The target is a bacterial methylated-DNA--[protein]-cysteine S-methyltransferase.

Target sequence: MVSYQRIYRVVRRIPQGRVATYGQVASLAGLAGHARQVGYALHALPDGTIVPWHRVVNAAGRISARATPGGDLVQRLLLEREGIRLDARGRVSLDQVRWKPRARVGAG

Starting nanobody, numbered sequentially along its chain: EVQLVESGGGLVQAGGSLRLSCAASGSISNVIAMGWYRQAPGKQRVVVASIISDGTTYYSNSVKGRFTISRDNAKNTVYLQMNSLKPEDTAVYYCWLMKSINRHYWGQGTQVTVSS

Structure prediction before any mutation:
Amino acid sequence: MVSYQRIYRVVRRIPQGRVATYGQVASLAGLAGHARQVGYALHALPDGTIVPWHRVVNAAGRISARATPGGDLVQRLLLEREGIRLDARGRVSLDQVRWKPRARVGAG
Amino acid sequence: EVQLVESGGGLVQAGGSLRLSCAASGSISNVIAMGWYRQAPGKQRVVVASIISDGTTYYSNSVKGRFTISRDNAKNTVYLQMNSLKPEDTAVYYCWLMKSINRHYWGQGTQVTVSS
């Protein structure tokens, strides 16, 4: 889908050691107010993807609690290997680790 | 589709060791994660150990220091070395593999019974 490709381009820009919320990704992809579309796009990623889906968290800074068993543990491990600390509830400190992109993407 | 076949379970006395193997029907080189879960009778299936693509490992607190997860990509196999086994380790052990956010695969399970 065309909107999925815009979402993936935004997610690929999240630096190692940083996270973005579903709403932030949606806004940067030109889909403000459509955070659910980000979730759909990430679940549609193929095997072997290089898109860093693990760097996307909810508005509370929590990794996804849904999905098949094991998926939340894997997201935690992937974030922890990047130096991001999570609490016992799977939350990151958004004040400390949220990605703060430059104001105009693609303008140069 | 990936099929996972566990082996190496059995009956062992407390303090003993077992090595579980999980053979995958396809390449495991590009999977996101593999791991071992266990389920005791009447309880939920819980994580024992996981290994992600770069070799980073996780162990539950109950097995840390006693169990070691490893993988051999050439053999498409993941292992769980279980040392210093305790009766509370008695469970069905399941191999698990994550190819993508949506594609997870489970083995049929292998029984491990630790007698006192």

All structures and binding effects here were computed rather than measured, so they may be mistaken.

The first candidate, T56S + I101T, was computed to be strongly unfavorable. In the nanobody's CDR3, I101 had rested against the target's H43 and W53. Threonine kept W53 and hydrogen bonded to the backbone of L42 and H43, perhaps a poor trade for nonpolar surface. In CDR2, serine only grazed the target, where T56 had made no lasting contact. Binder residues I32 and A33 also lost their contacts.

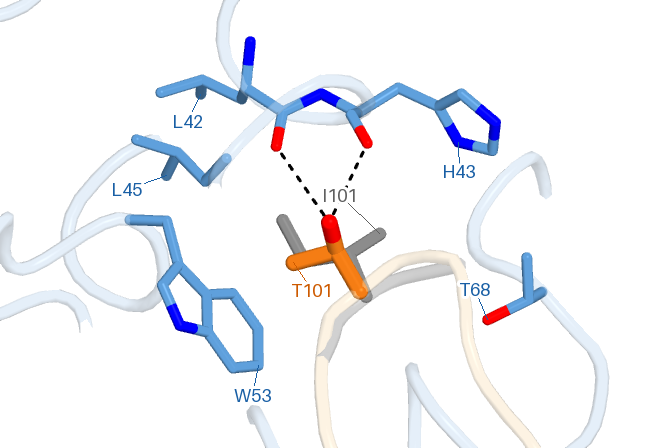
I101T near target L42, H43 and W53, with the old side chain in gray, the new one in orange and the target's residues in blue. Dashes in these pictures mark polar contacts in a single prediction; the text goes by what most predictions agree on, which may be fewer bonds.

With N102Y + R103N in CDR3, the modelled interaction got much weaker. N102 had hydrogen bonded to the backbone of the target's H43, whereas tyrosine merely lay against H43 and R66. Asparagine at 103 gave up arginine's salt bridge to target D47 and found no other partner. Either loss could have contributed.

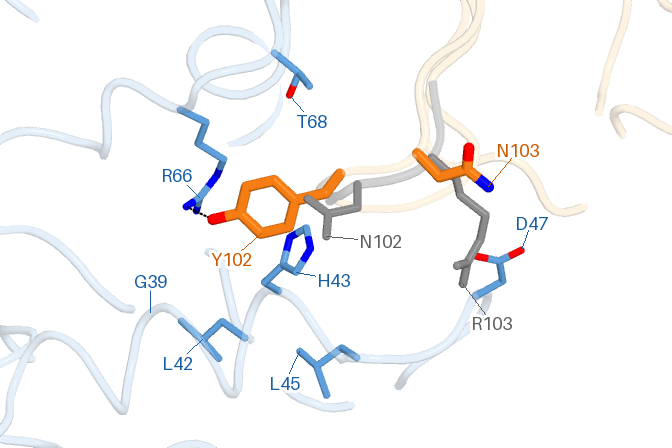
N102Y + R103N with target H43, D47 and R66.

A33S + S100D made the nanobody far less likely to bind, by the model, which could not place it reliably. A33 in CDR1 had touched the target's V74, and S100 in CDR3 its D47. A hydroxyl beside valine and a negative charge beside aspartate were both plausible liabilities, though no new contacts could confirm that.

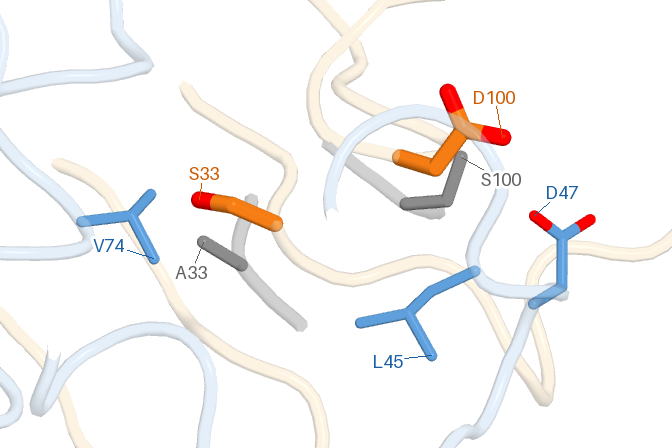
S100D + A33S with target L45, D47 and V74.

I32F + Y58E was predicted to be highly deleterious and also yielded no trustworthy complex. I32 in CDR1 had met the target's W53, while Y58 in CDR2 had covered its L73 and L77. Phenylalanine may have been too bulky, and glutamate would have brought a charge to an oily helix surface.

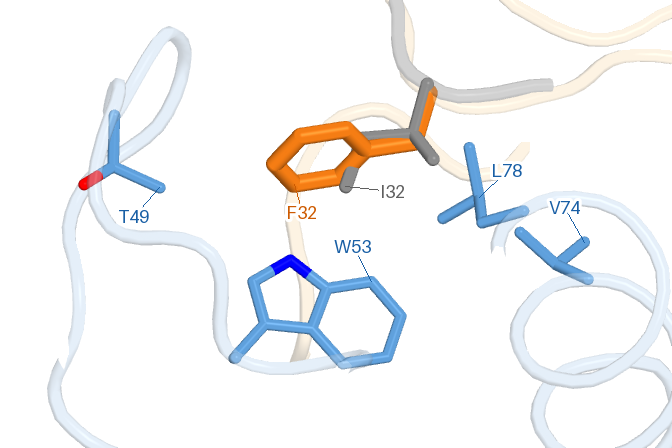
I32F, overlaid on the earlier design's pose, with target W53, V74 and L78.

For T56V + Y58F + S100Y + I101F, the computed effect was very unfavorable. The replacements made CDR2 and CDR3 more hydrophobic and put rings where S100 had met target D47 and I101 had met H43 and W53. With no dependable binding geometry, the cause remained unclear.

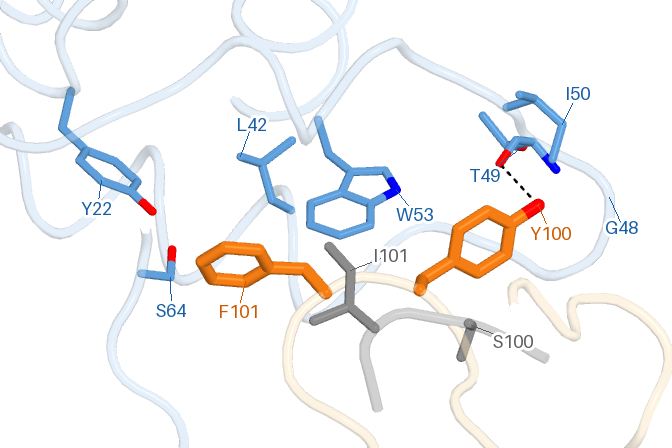
I101F + S100Y with target L42, G48 and W53.

The CDR2 pair D54P + T56D was predicted to be neutral. D54 had formed a salt bridge with the target's R81, which proline only brushed. The new D56 took over that bridge, and the backbone of binder S53 added a hydrogen bond to R81. The arginine apparently could accept an acidic partner from either position. The starting sequence remained the working design.

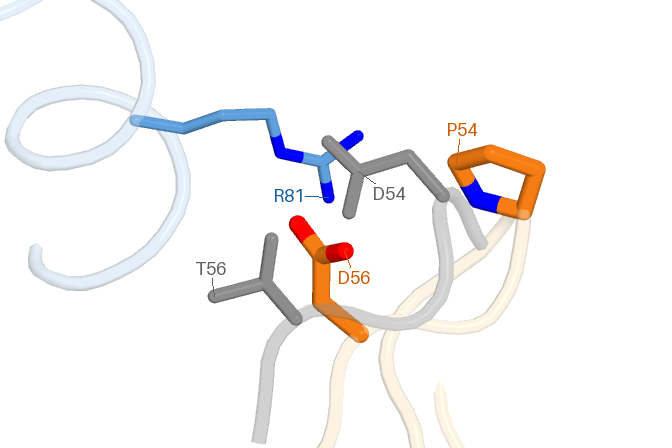
D54P + T56D beside target R81.

Next came D54A + I101Y, and the modelled interaction got stronger. Alanine stayed against the target's R81 without the salt bridge. Tyrosine kept isoleucine's contacts with target H43 and W53 and extended to L42, A65 and A67, while binder W96 gained a hydrogen bond to the P69 backbone. Fuller coverage by the ring was the likeliest explanation, although the replacements were not tested separately. This became the working design.

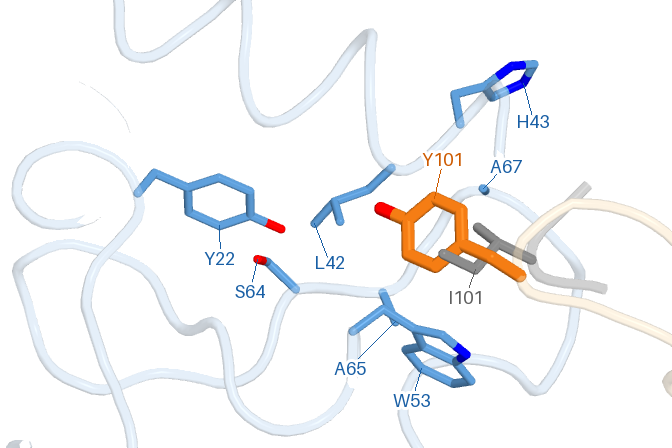
I101Y among target L42, H43, W53, A65 and A67.

T56D + R103S was predicted to be beneficial. T56, which by now touched the target's L77, gave way to an aspartate that restored a salt bridge to R81. Serine at 103 only skimmed target T68, surrendering arginine's bridge to D47 and hydrogen bond to the L45 backbone. The arginine was evidently dispensable here, perhaps because binder K99 still paired with D47. Both replacements were carried forward.

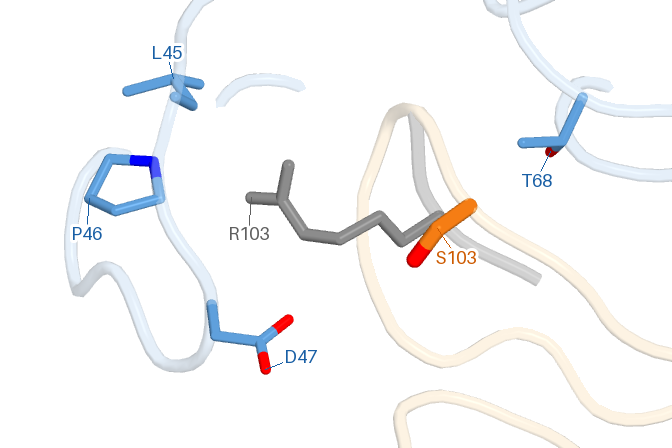
R103S with target L45, D47 and T68.

The candidate I28V + V31I + Y58W + N102S was more likely to bind, by the model. Neither CDR1 position held the target before or after. Tryptophan covered target L73 and L77 as tyrosine had, and serine preserved asparagine's hydrogen bond to the H43 backbone. The larger ring may have buried the leucines better, but the unchanged partners offered no clear explanation. All four replacements entered the working design.

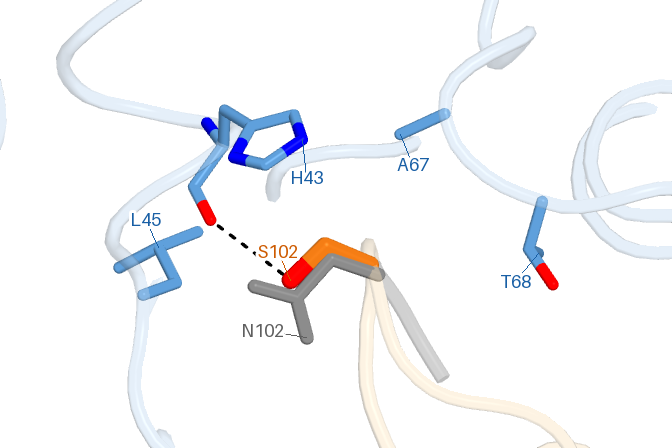
N102S with target H43, A67 and T68.

I52L + Y101L left the modelled interaction about the same. In CDR2, leucine added the target's L78 to isoleucine's L77 contact. Leucine at 101 gave up target A65 and A67 but retained L42, H43 and W53, and its backbone hydrogen bonded to T68. Binder S102 lost its hydrogen bond, and I32 and A33 their contacts. Gains and losses seemed to balance, and the working design was unchanged.

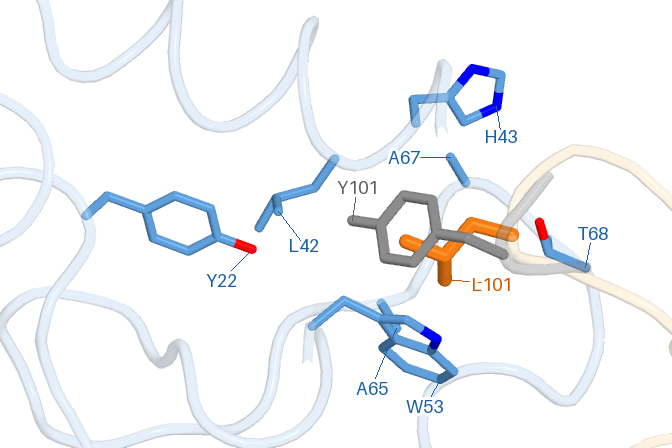
Y101L among target L42, H43, W53 and T68.

I32V + Y101H was computed to be unfavorable. The shorter valine scarcely reached the target's W53, against which isoleucine had rested. Histidine hydrogen bonded to the target's L42 backbone and kept W53 and A67, but lost H43 and A65. Both replacements trimmed nonpolar surface around W53, which may have been the cost.

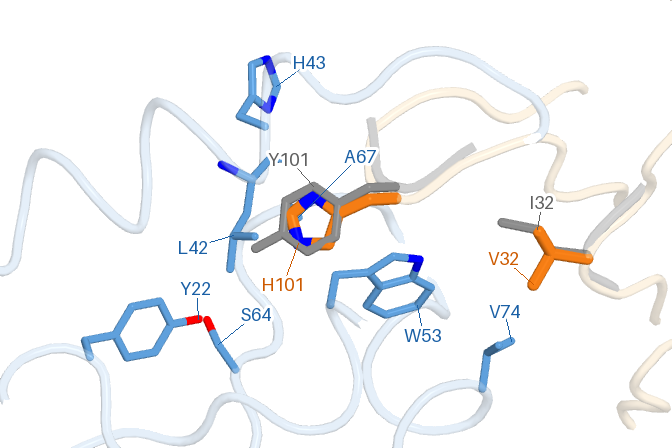
Y101H + I32V with target L42, H43, W53 and V74.

Under I32V + S50Y, the modelled interaction weakened sharply. Valine again fell short of the target's W53. In CDR2, S50 had just grazed target L73, whereas tyrosine pressed against G70, L73 and V74, and binder K99 lost its salt bridge to D47. The ring may have crowded the helix and shifted the nanobody despite the extra contact.

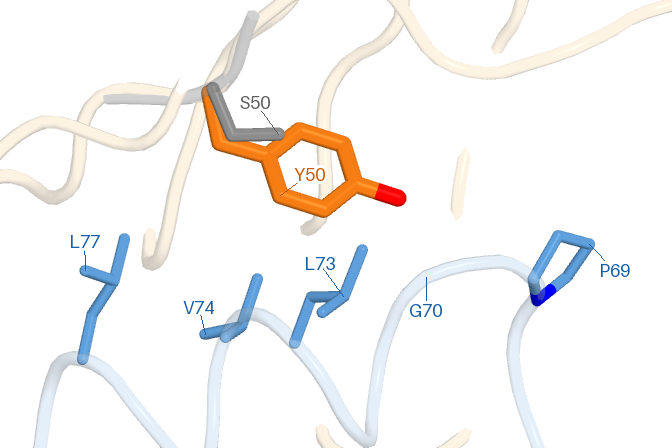
S50Y with target G70, L73 and V74.

N30G + A54V + K99L + S102Y was predicted to be strongly deleterious. Glycine loosened CDR1's contact with target G48, while valine met R81 as alanine had. L99 lay against target D47 and made a backbone hydrogen bond with G48, but could not replace lysine's salt bridge. Tyrosine at 102 again lacked the hydrogen bond to H43, and binder H104 lost its bond to T68. These polar losses in CDR3 probably mattered.

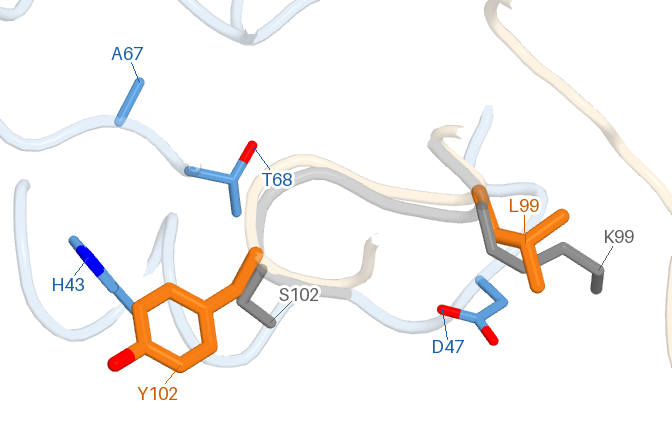
S102Y + K99L with target H43, D47 and T68.

With W96S + Y101S, binding became far less likely, by the model. W96 in CDR3 had covered the target's G70 and V74 and hydrogen bonded to the P69 backbone, none of which serine maintained. S101 kept W53 and bonded to the L42 backbone, but abandoned the rest of tyrosine's patch. Binder K99 also lost its salt bridge. New hydrogen bonds apparently could not compensate for removing both rings.

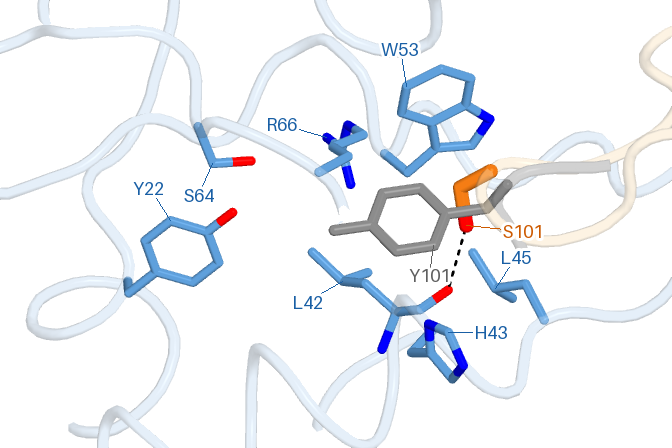
Y101S with target L42, H43 and W53.

The computed effect of D56G + Y101P was unfavorable. Glycine removed the salt bridge to the target's R81. Proline retained only W53 from tyrosine's patch, and although its backbone hydrogen bonded to target T68, binder H104 lost its own bond there. Reduced coverage and the missing charge pair could each have played a part.

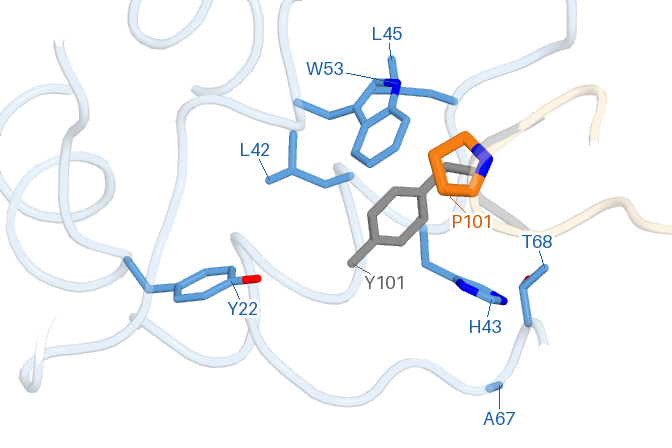
Y101P with target L42, H43, W53 and T68.

A54G + D56G + Y101L + H104D weakened the modelled interaction. The glycines left the target's R81 without its alanine contact or salt bridge, and may have made CDR2 more flexible. L101 still met target L42, H43 and W53. D104 touched T68 but lost histidine's hydrogen bond to it and contact with P69. Since Y101L had appeared in a neutral candidate, the other replacements were the likelier causes.

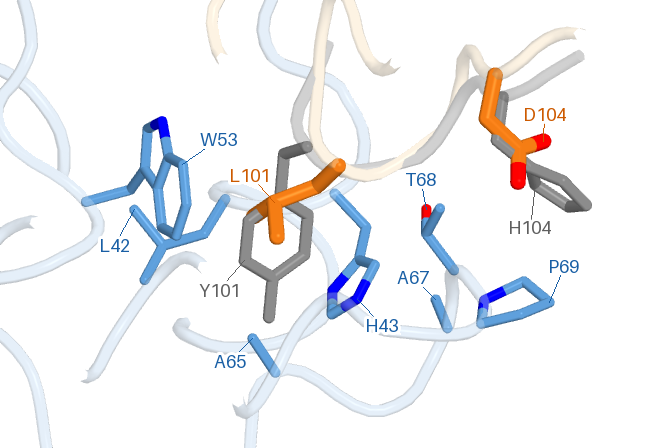
Y101L + H104D with target L42, H43, W53, T68 and P69.

For I52L + M98I, the prediction was strongly deleterious. L52 again reached the target's L77 and L78. In CDR3, M98 had spanned target W53, T68, G71 and V74, but isoleucine kept only T68 and V74. I52L had been tolerated earlier, so suspicion fell on M98I, whose shorter, branched side chain probably could not follow methionine's path.

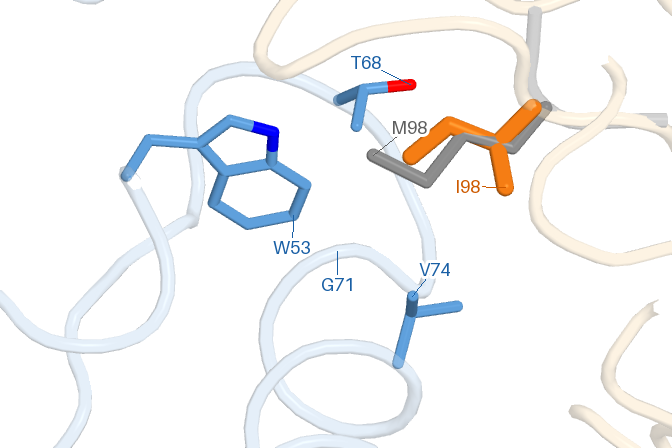
M98I with target W53, T68, G71 and V74.

I32Y + A33R + A54P + Y101L was computed to be very unfavorable, and no reliable placement emerged. Proline at 54 and leucine at 101 had each featured in neutral candidates, which pointed toward CDR1. There, a ring replaced the isoleucine beside target W53, and a long, charged arginine replaced the alanine beside V74. Crowding was plausible but unconfirmed.

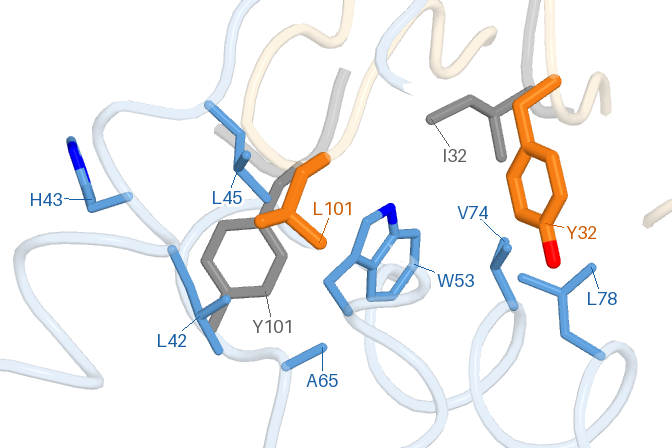
Y101L + I32Y, overlaid on the earlier design's pose, with target H43, W53 and V74.

D56N + Y101L was predicted to be neutral. Asparagine stayed against the target's R81 without a salt bridge, and leucine again traded target A65 and A67 for a backbone hydrogen bond to T68. Binder I32 lost its W53 contact and H104 its hydrogen bond, while framework Y37 bonded to the target's G70 backbone. The charge at 56 thus seemed dispensable in this setting. Neither replacement was kept.

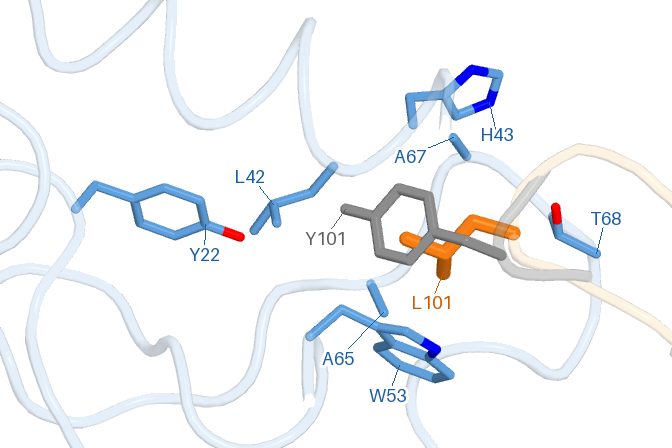
Y101L with target L42, H43, W53, A65, A67 and T68.

The best design overall combined I28V + V31I + D54A + T56D + Y58W + I101Y + N102S + R103S. It was far more likely to bind than the starting nanobody, by the model, and its interface was predicted with confidence.

Final sequence: EVQLVESGGGLVQAGGSLRLSCAASGSVSNIIAMGWYRQAPGKQRVVVASIISAGDTWYSNSVKGRFTISRDNAKNTVYLQMNSLKPEDTAVYYCWLMKSYSSHYWGQGTQVTVSS

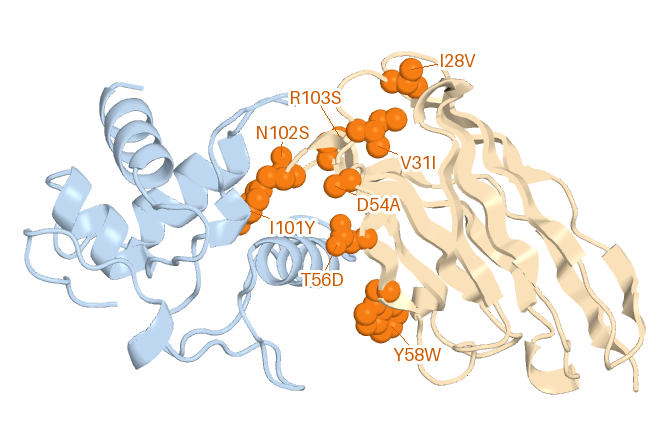
The whole final complex, with the target in pale blue, the binder in pale orange and the side chains that differ from the start as orange spheres.

Against this target, the predictions favor well-fitted hydrophobic coverage around W53 and along the helix bearing L73, V74 and L77. On the binder, that means tyrosine or leucine at 101, methionine at 98, tryptophan at 96 and 58, isoleucine at 32, and small residues at 33 and 50. Around this core, they favor serine or asparagine at 102 for the target's H43 backbone, K99 for D47, H104 for T68, and aspartate or asparagine at 56 for R81.

The candidates computed to be unfavorable suggest avoiding bulk at binder positions 32, 33, 50 and 102, small or more polar residues at 96 and 101, branching at 98, glycine at 56, and acids facing the target's D47 or leucines. Since every candidate combined replacements, each of these preferences remains an inference.